Target, a bacterial multi-ubiquitin domain-containing protein (possibly a single domain of it): MAVEKDIEVEVWVNDKPVVLRGVRQTGASIKQAAITEGVRIDEDFVLSIELGGGRTKLVGDDDEVVVRAGERFLAIENDDNS

Starting binder, a nanobody (VHH): QVQLQESGGGLVQPGGSLRLSCTASESKGRIAVMGWYRQISGKERELVARILLGINTLDYSDSVKGRFTITRDNTKNTVYLQMNSLKRGDTAVYYCNALIIRKKKLEDIWGQGTQVTVSS

Predicted starting complex, target first:
């Protein structure tokens, strides 16, 4: 019952593998894990999750996500206002 | 206001090659991703190939790896899809897609689609 926090989940960020600890993540925690694994992004990048068929959904820094193995995320450099 | 202009589709025999091109018009946001999706009749639209901004990652579906190559002309907002060793299962409408970041929002822009038919 309490093993959920011990689960490692491998996802993809910008087509690179990233191992997350636990299934409950935020946009910020996914980006931080990707940075730690050497993906060339930073905390200001805009994160989205891919939903299939070319559909995507924004994942804000504080938005909670229940991740599944193999899910694919795009982290895109923010180019609008400051 | 962004428009995508596609070209290069057509009829080809199995084993043949085609090259698709797609040019994005001016945009007020940043073009973050460009690439190609396809819709095989009776199926949902699926990724074929795309180029992601930032770390310049190329992403191919497993079904086309080794046969298709996506390239980008950075000076012209244009992407090309070189399709080699075409199979009957590659028959589909191919759509150019661009993902644009503008004011904290993502805009998905789609081309009109171009038919690729692989038949003997």
């Amino acid at each position: 019952m309490a093993v959920e926090k011990d689960i490692e989940v491998e996802v993809w960020v910008n087509d690179k593998p990233v191992v997350l600890r636990g299934v409950r993540q935020t946009g910020a925690s996914i980006k931080q894990a990707a940075i730690t694994e050497g993906v060339r992004i930073d905390e200001d990048f805009v994160l989205s999750i891919e939903l299939g068929g070319g559909r995507t959904k924004l994942v804000g820094d504080d938005d909670e996500v229940v991740v599944r193995a193999g899910e694919r995320f795009l982290a895109i450099e923010n180019d609008d206002n400051s | 206001q962004v428009q995508l202009q596609e070209s290069g589709g057509g009829l080809v025999q199995p084993g043949g090659s085609l090259r698709l091109s797609c040019t994005a018009s001016e945009s007020k946001g940043r073009i973050a991703v460009m690439g190609w999706y396809r819709q095989i009749s009776g199926k949902e639209r699926e990724l074929v190939a795309r180029i992601l901004l930032g770390i310049n990652t190329l992403d191919y579906s497993d079904s086309v790896k080794g046969r298709f190559t996506i390239t980008r002309d950075n000076t012209k907002n244009t992407v090309y899809l070189q399709m080699n060793s075409l199979k009957r299962g590659d028959t589909a409408v191919y759509y150019c897609n661009a993902l644009i970041i503008r004011k904290k929002k993502l805009e998905d822009i789609w081309g009109q689609g171009t038919q690729v038919t692989v038949s003997s």

The site combined hydrophobic target strand residues (Val46, Leu58, Leu74 and Ile76) with more polar loops, including one around Asp15 and an acidic stretch from Glu77 to Asp80. The binder's three variable loops, CDR1 to CDR3, covered this surface, while its framework met the target loop at Gly53 and Gly54. Residues are numbered sequentially along each chain, without an antibody numbering scheme.

All structures were computed, and effects on binding were predicted from them rather than measured. Each variant was compared with the running best, initially the starting binder.

## Lys104 to Val

Changing Lys104 to Val in the binder's CDR3 came out behind in the prediction. The lysine had only grazed target Leu58 and Asp80, and the variant could not be placed reliably on the target. Such light contacts did not explain the loss, although a positive charge may have been useful near the acidic loop.

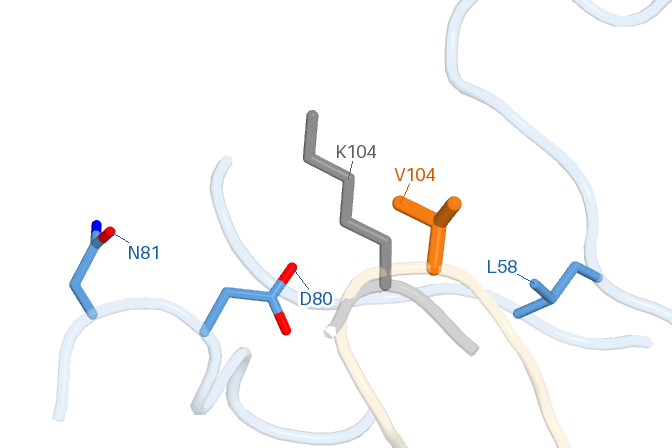
Lys104 to Val near target Leu58, Asp80 and Asn81, with the old side chain in gray, the new one in orange and target residues in blue. In every panel, a dashed line is a polar contact in that particular model; the text counts only contacts that most of the models share.

## Arg50 to Gly

Arg50 to Gly, in CDR2, was predicted to be damaging. The arginine had formed a salt bridge with target Glu50 and rested against Leu74, despite the nearby positive charge of target Arg72. With glycine, no dependable binding arrangement emerged. Losing the bridge and the packing probably cost more than any relief from repulsion was worth.

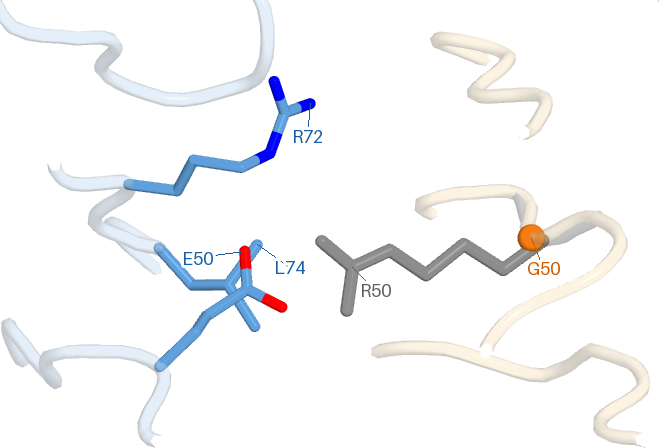
Arg50 to Gly, with the variant laid onto the earlier design's pose beside target Glu50, Arg72 and Leu74.

## Arg30 to Lys

The CDR1 edit Arg30 to Lys came out level with the running best. Arginine had lain against target Asp79. Lysine kept that contact, adding a backbone hydrogen bond to it and a salt bridge with target Glu77. Extra polar contacts need not bring a net gain, since they replace interactions with water. Arg30 stayed.

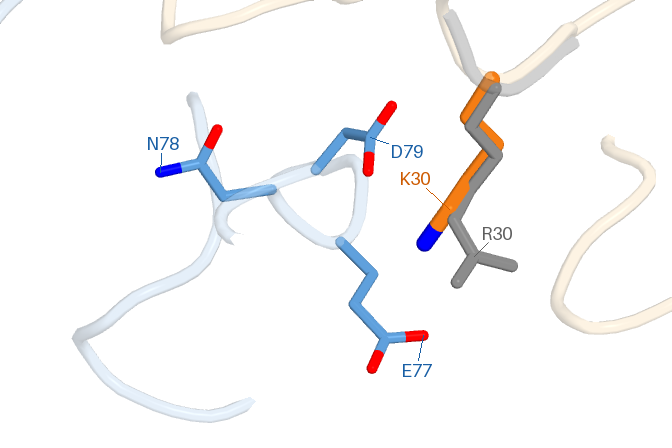
Arg30 to Lys beside target Glu77, Asn78 and Asp79.

## Leu106 to Asn

The variant carrying Leu106 to Asn in CDR3 was inferior by the score. Leucine had made a hydrophobic contact with target Leu58, whereas the new complex was too uncertain to interpret. Asparagine is similar in size but polar, and a leucine side chain offers its amide no hydrogen-bond partner, which may explain the result.

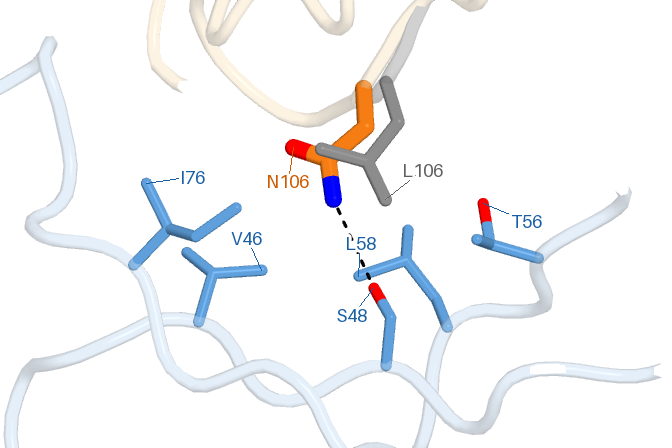
Leu106 to Asn with target Val46, Ser48, Thr56, Leu58 and Ile76.

## Ile101 to Phe

Ile101 to Phe, in CDR3, came out ahead in the prediction and entered the running best. Isoleucine had covered target Val46 and Ile76. Phenylalanine kept both contacts and also reached target Asn78, Asp79 and Asp80. Elsewhere, binder Lys104 gained a hydrogen bond to target Asn78, while binder Tyr37 lost its contact with target Gly53. The larger ring probably helped by spanning the hydrophobic strand surface and the adjoining loop.

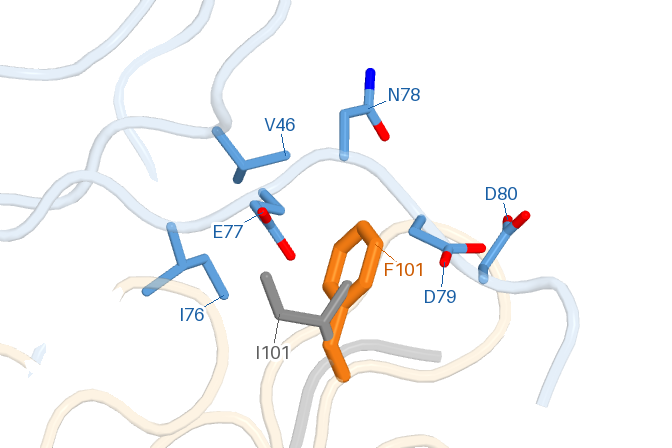
Ile101 to Phe with target Val46 and the stretch from Ile76 to Asp80.

## Phe101 to Glu

At the same position, Phe101 to Glu fell far behind in the prediction. The ring's broad contact with target Val46, Ile76 and the acidic loop gave way to a complex with no trustworthy orientation. Glutamate was probably unsuitable in two ways, placing a charge against hydrophobic side chains and bringing it close to the like charges of target Asp79 and Asp80.

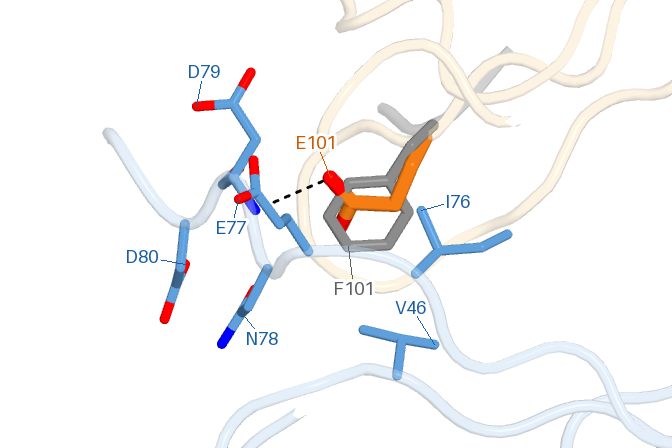
Phe101 to Glu beside target Val46 and Ile76 through Asp80.

## Phe101 to Asn

Phe101 to Asn was inferior by the score, and phenylalanine was retained. This variant also lacked a reliable placement. Because asparagine is neutral, charge repulsion could not account for both losses. Together, the variants suggested that position 101 needed a large nonpolar surface over target Val46 and Ile76, with a negative charge adding a further penalty.

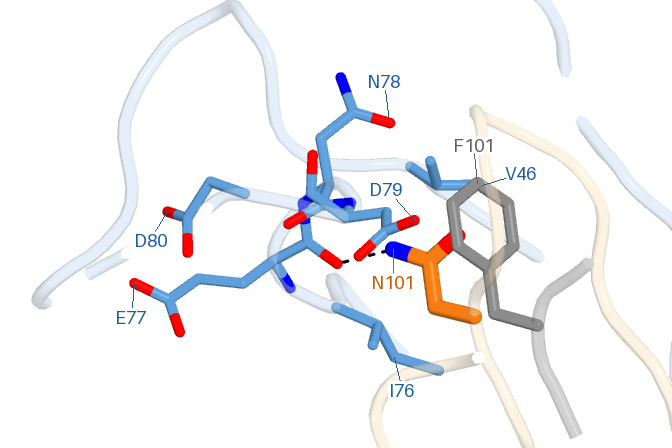
Phe101 to Asn beside target Val46 and Ile76 through Asp80.

## Lys103 to Asn

In CDR3, Lys103 to Asn was predicted to be tolerated, with no clear change, and was not carried forward. Lysine had only brushed target Asp80, while asparagine made a backbone hydrogen bond to it. The positive charge at this position thus appeared dispensable, even beside an acidic residue.

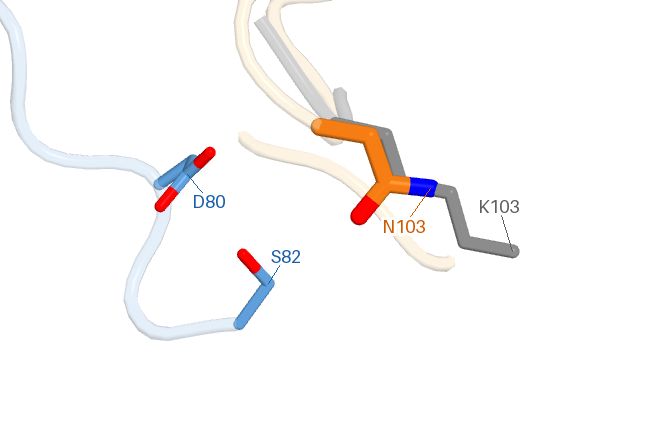
Lys103 to Asn near target Asp80 and Ser82.

## Ala32 to Ile

The CDR1 edit Ala32 to Ile was predicted to be severely damaging. Alanine had sat against target Ile76, and with isoleucine the binder found no well-defined position. A hydrophobic neighbour does not always leave room for a larger hydrophobic side chain. Here the methyl group may already have filled the space, so that added bulk pushed the surfaces apart.

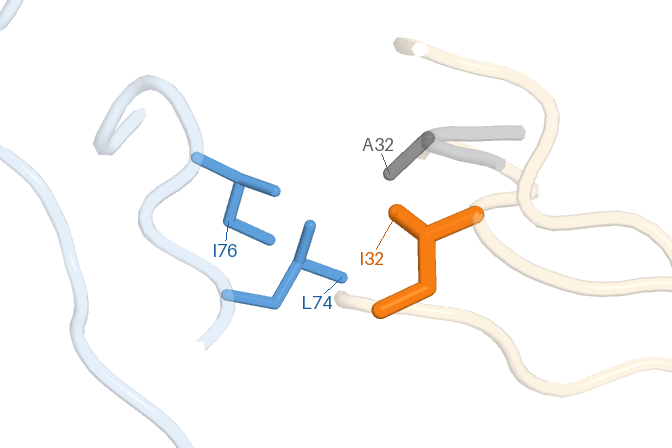
Ala32 to Ile with target Leu74 and Ile76.

## Leu52 to Phe

Changing Leu52 to Phe in CDR2 left the variant far behind in the prediction. Leucine had fitted against target Asn14 and Leu74, but the variant's interface could not be modelled with confidence. Since both side chains are hydrophobic, the likely problem was the size or rigid, flat shape of the ring.

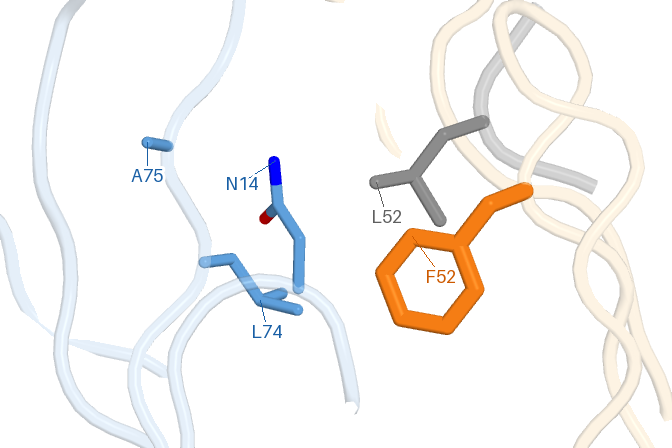
Leu52 to Phe with target Asn14, Leu74 and Ala75.

## Leu99 to Ile

Leu99 to Ile, in CDR3, was about equal by the score. In the running best, leucine made only glancing contact with target Thr56 and Leu74. Isoleucine skimmed Leu74 alone, and binder Leu106 picked up a contact with target Ile76. This loose fit seemed able to absorb a change in branching, and Leu99 was kept.

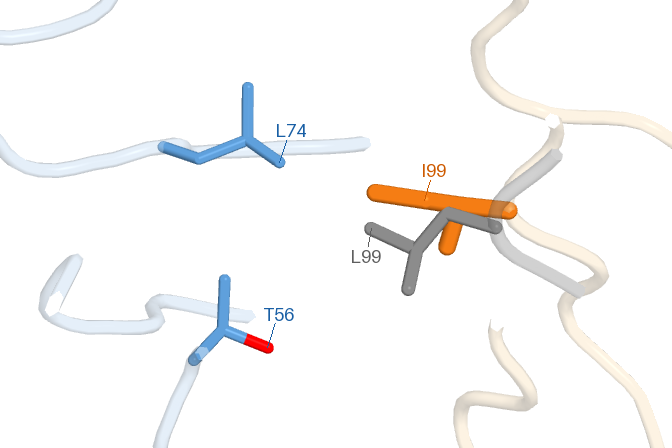
Leu99 to Ile near target Thr56 and Leu74.

## Asp59 to Asn

The CDR2 edit Asp59 to Asn was predicted to be advantageous and joined Phe101 in the running best. Aspartate had pressed against target Asp15, bringing two negative charges together. Asparagine preserved the contact without the charge, and binder Tyr37 regained its contact with target Gly53. As the two side chains have nearly the same shape, relief of repulsion was the simplest explanation.

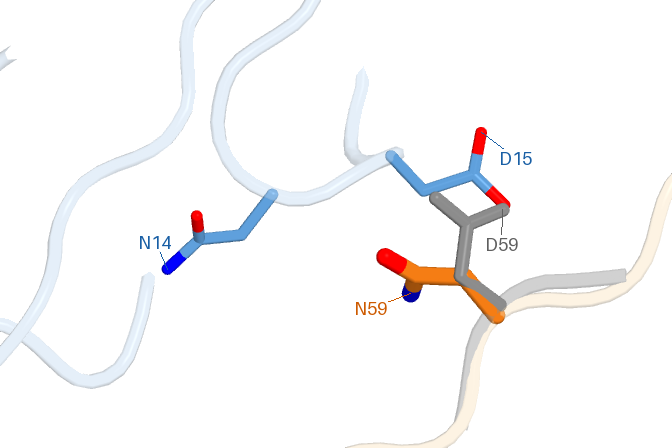
Asp59 to Asn beside target Asn14 and Asp15.

## Asp108 to Asn

With Asp108 to Asn in CDR3, the variant came out far ahead in the prediction and became the running best. Aspartate had made no consistent contact with the target, whereas asparagine hydrogen-bonded to the backbone of target Gly54. An amide can donate a hydrogen bond to a backbone carbonyl, which a charged carboxylate cannot. Removing a negative charge may also have helped against this acidic target, and the edit did not separate the two effects.

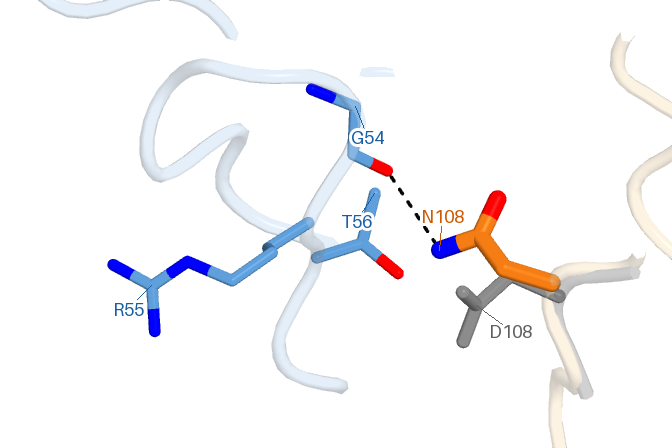
Asp108 to Asn beside target Gly54, Arg55 and Thr56.

## Thr57 to Asn

Thr57 to Asn, in CDR2, was far inferior by the score. Threonine had lightly touched target Asn14 and Arg40, and asparagine formed a hydrogen bond to the Asn14 backbone. Target Asp15 also gained a salt bridge with binder Arg50 and a hydrogen bond with binder Asn59. However, binder Ile55 lost its packing against target Phe45. That hydrophobic contact may have outweighed the polar gains, though the contacts did not fully explain so large a drop.

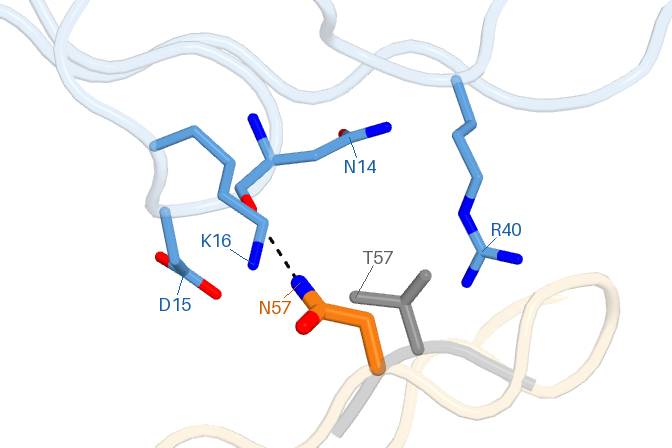
Thr57 to Asn with target Asn14, Asp15, Lys16 and Arg40.

## Asn59 to Gly

The prediction put Asn59 to Gly on a par with the running best, so asparagine remained. Glycine kept only a trace of the contact with target Asp15. Binder Arg50 meanwhile formed a salt bridge to Asp15, met target Leu74 and approached the like charge of target Arg72. That glycine served about as well as asparagine supported the idea that the earlier gain here came from removing the acid.

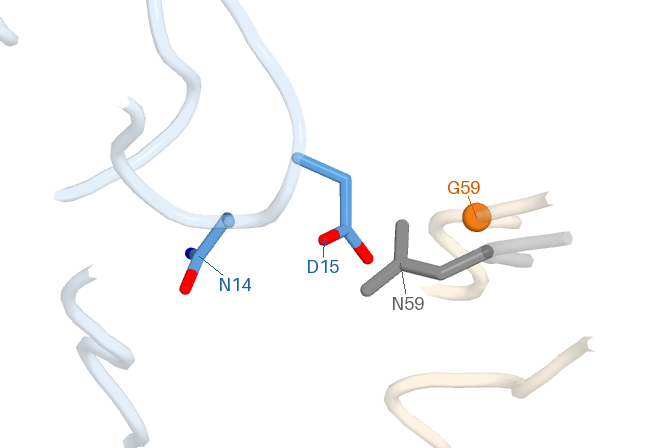
Asn59 to Gly beside target Asn14 and Asp15.

## Val33 to Trp

In CDR1, Val33 to Trp was predicted to be strongly damaging. Valine had scarcely reached target Leu74 and Ile76. Tryptophan made fuller contact with target Thr56 and Leu74, but binder Arg30 lost a hydrogen bond to the backbone of target Glu77. The bulky ring may have gained its own contacts at the cost of shifting the rest of CDR1.

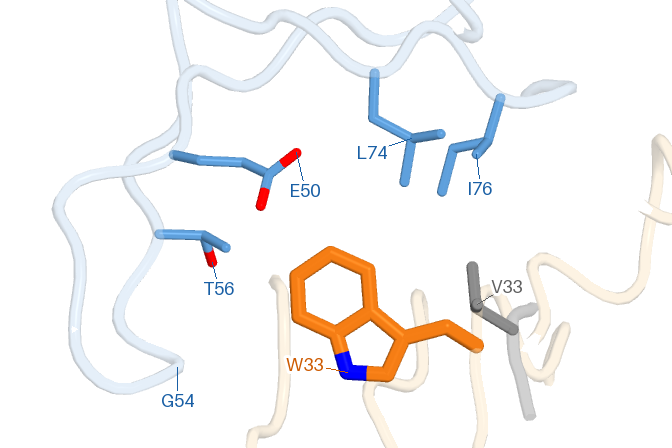
Val33 to Trp with target Glu50, Gly54, Thr56, Leu74 and Ile76.

## Arg102 to Phe

The CDR3 edit Arg102 to Phe was predicted to be tolerated without benefit, and it was not adopted. Both side chains made only marginal contact with target Asp80. That such different chemistry changed so little suggested that this side chain lay at the edge of the interface.

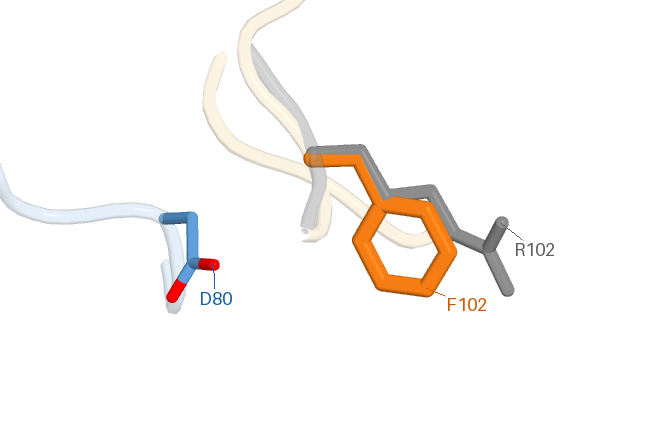
Arg102 to Phe near target Asp80.

## The final design

The overall best design carried Ile101 to Phe, Asp59 to Asn and Asp108 to Asn, and it came out far ahead of the starting binder in the prediction, with a confidently modelled interface.

Final binder: QVQLQESGGGLVQPGGSLRLSCTASESKGRIAVMGWYRQISGKERELVARILLGINTLNYSDSVKGRFTITRDNTKNTVYLQMNSLKRGDTAVYYCNALIFRKKKLENIWGQGTQVTVSS

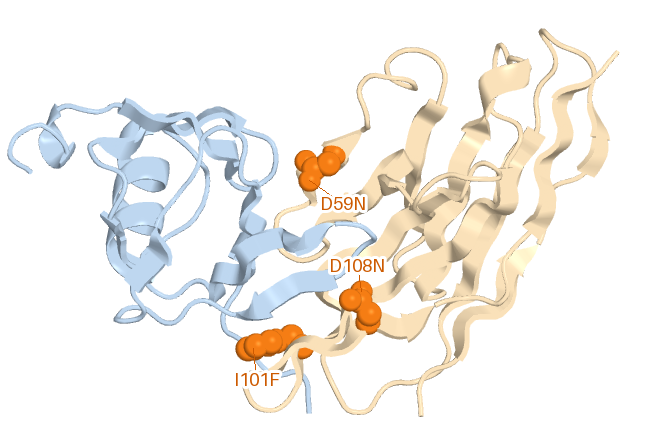
The whole final complex, with the target in pale blue, the binder in pale orange and the side chains that differ from the start as orange spheres.

## What the predictions favored

The predictions favored closely fitted hydrophobic side chains over the target's strands. Binder position 101 did best with an aromatic ring reaching from target Val46 and Ile76 to the acidic loop. Around it, the preferred binder residues were a small alanine at 32 against target Ile76, leucine at 52 against target Asn14 and Leu74, and leucine at 106 against target Leu58. Binder Ile55 on target Phe45, and framework Tyr37 and Trp110 at the target's glycine loop, added packing but were never edited.

Among the binder's polar positions, the predictions favored Arg50 paired with target Glu50, Lys104 near target Asn78, an uncharged residue at 59 beside target Asp15, and asparagine at 108 bonding to the backbone of target Gly54. Either arginine or lysine served at 30, and positions 99, 102 and 103 accepted the replacements tried.

They disfavored acidic side chains at binder positions 59, 101 and 108, polar ones at 101 and 106, and added bulk at 32, 33 and 52. They also preferred threonine to asparagine at 57, where new hydrogen bonds came with the loss of existing hydrophobic packing.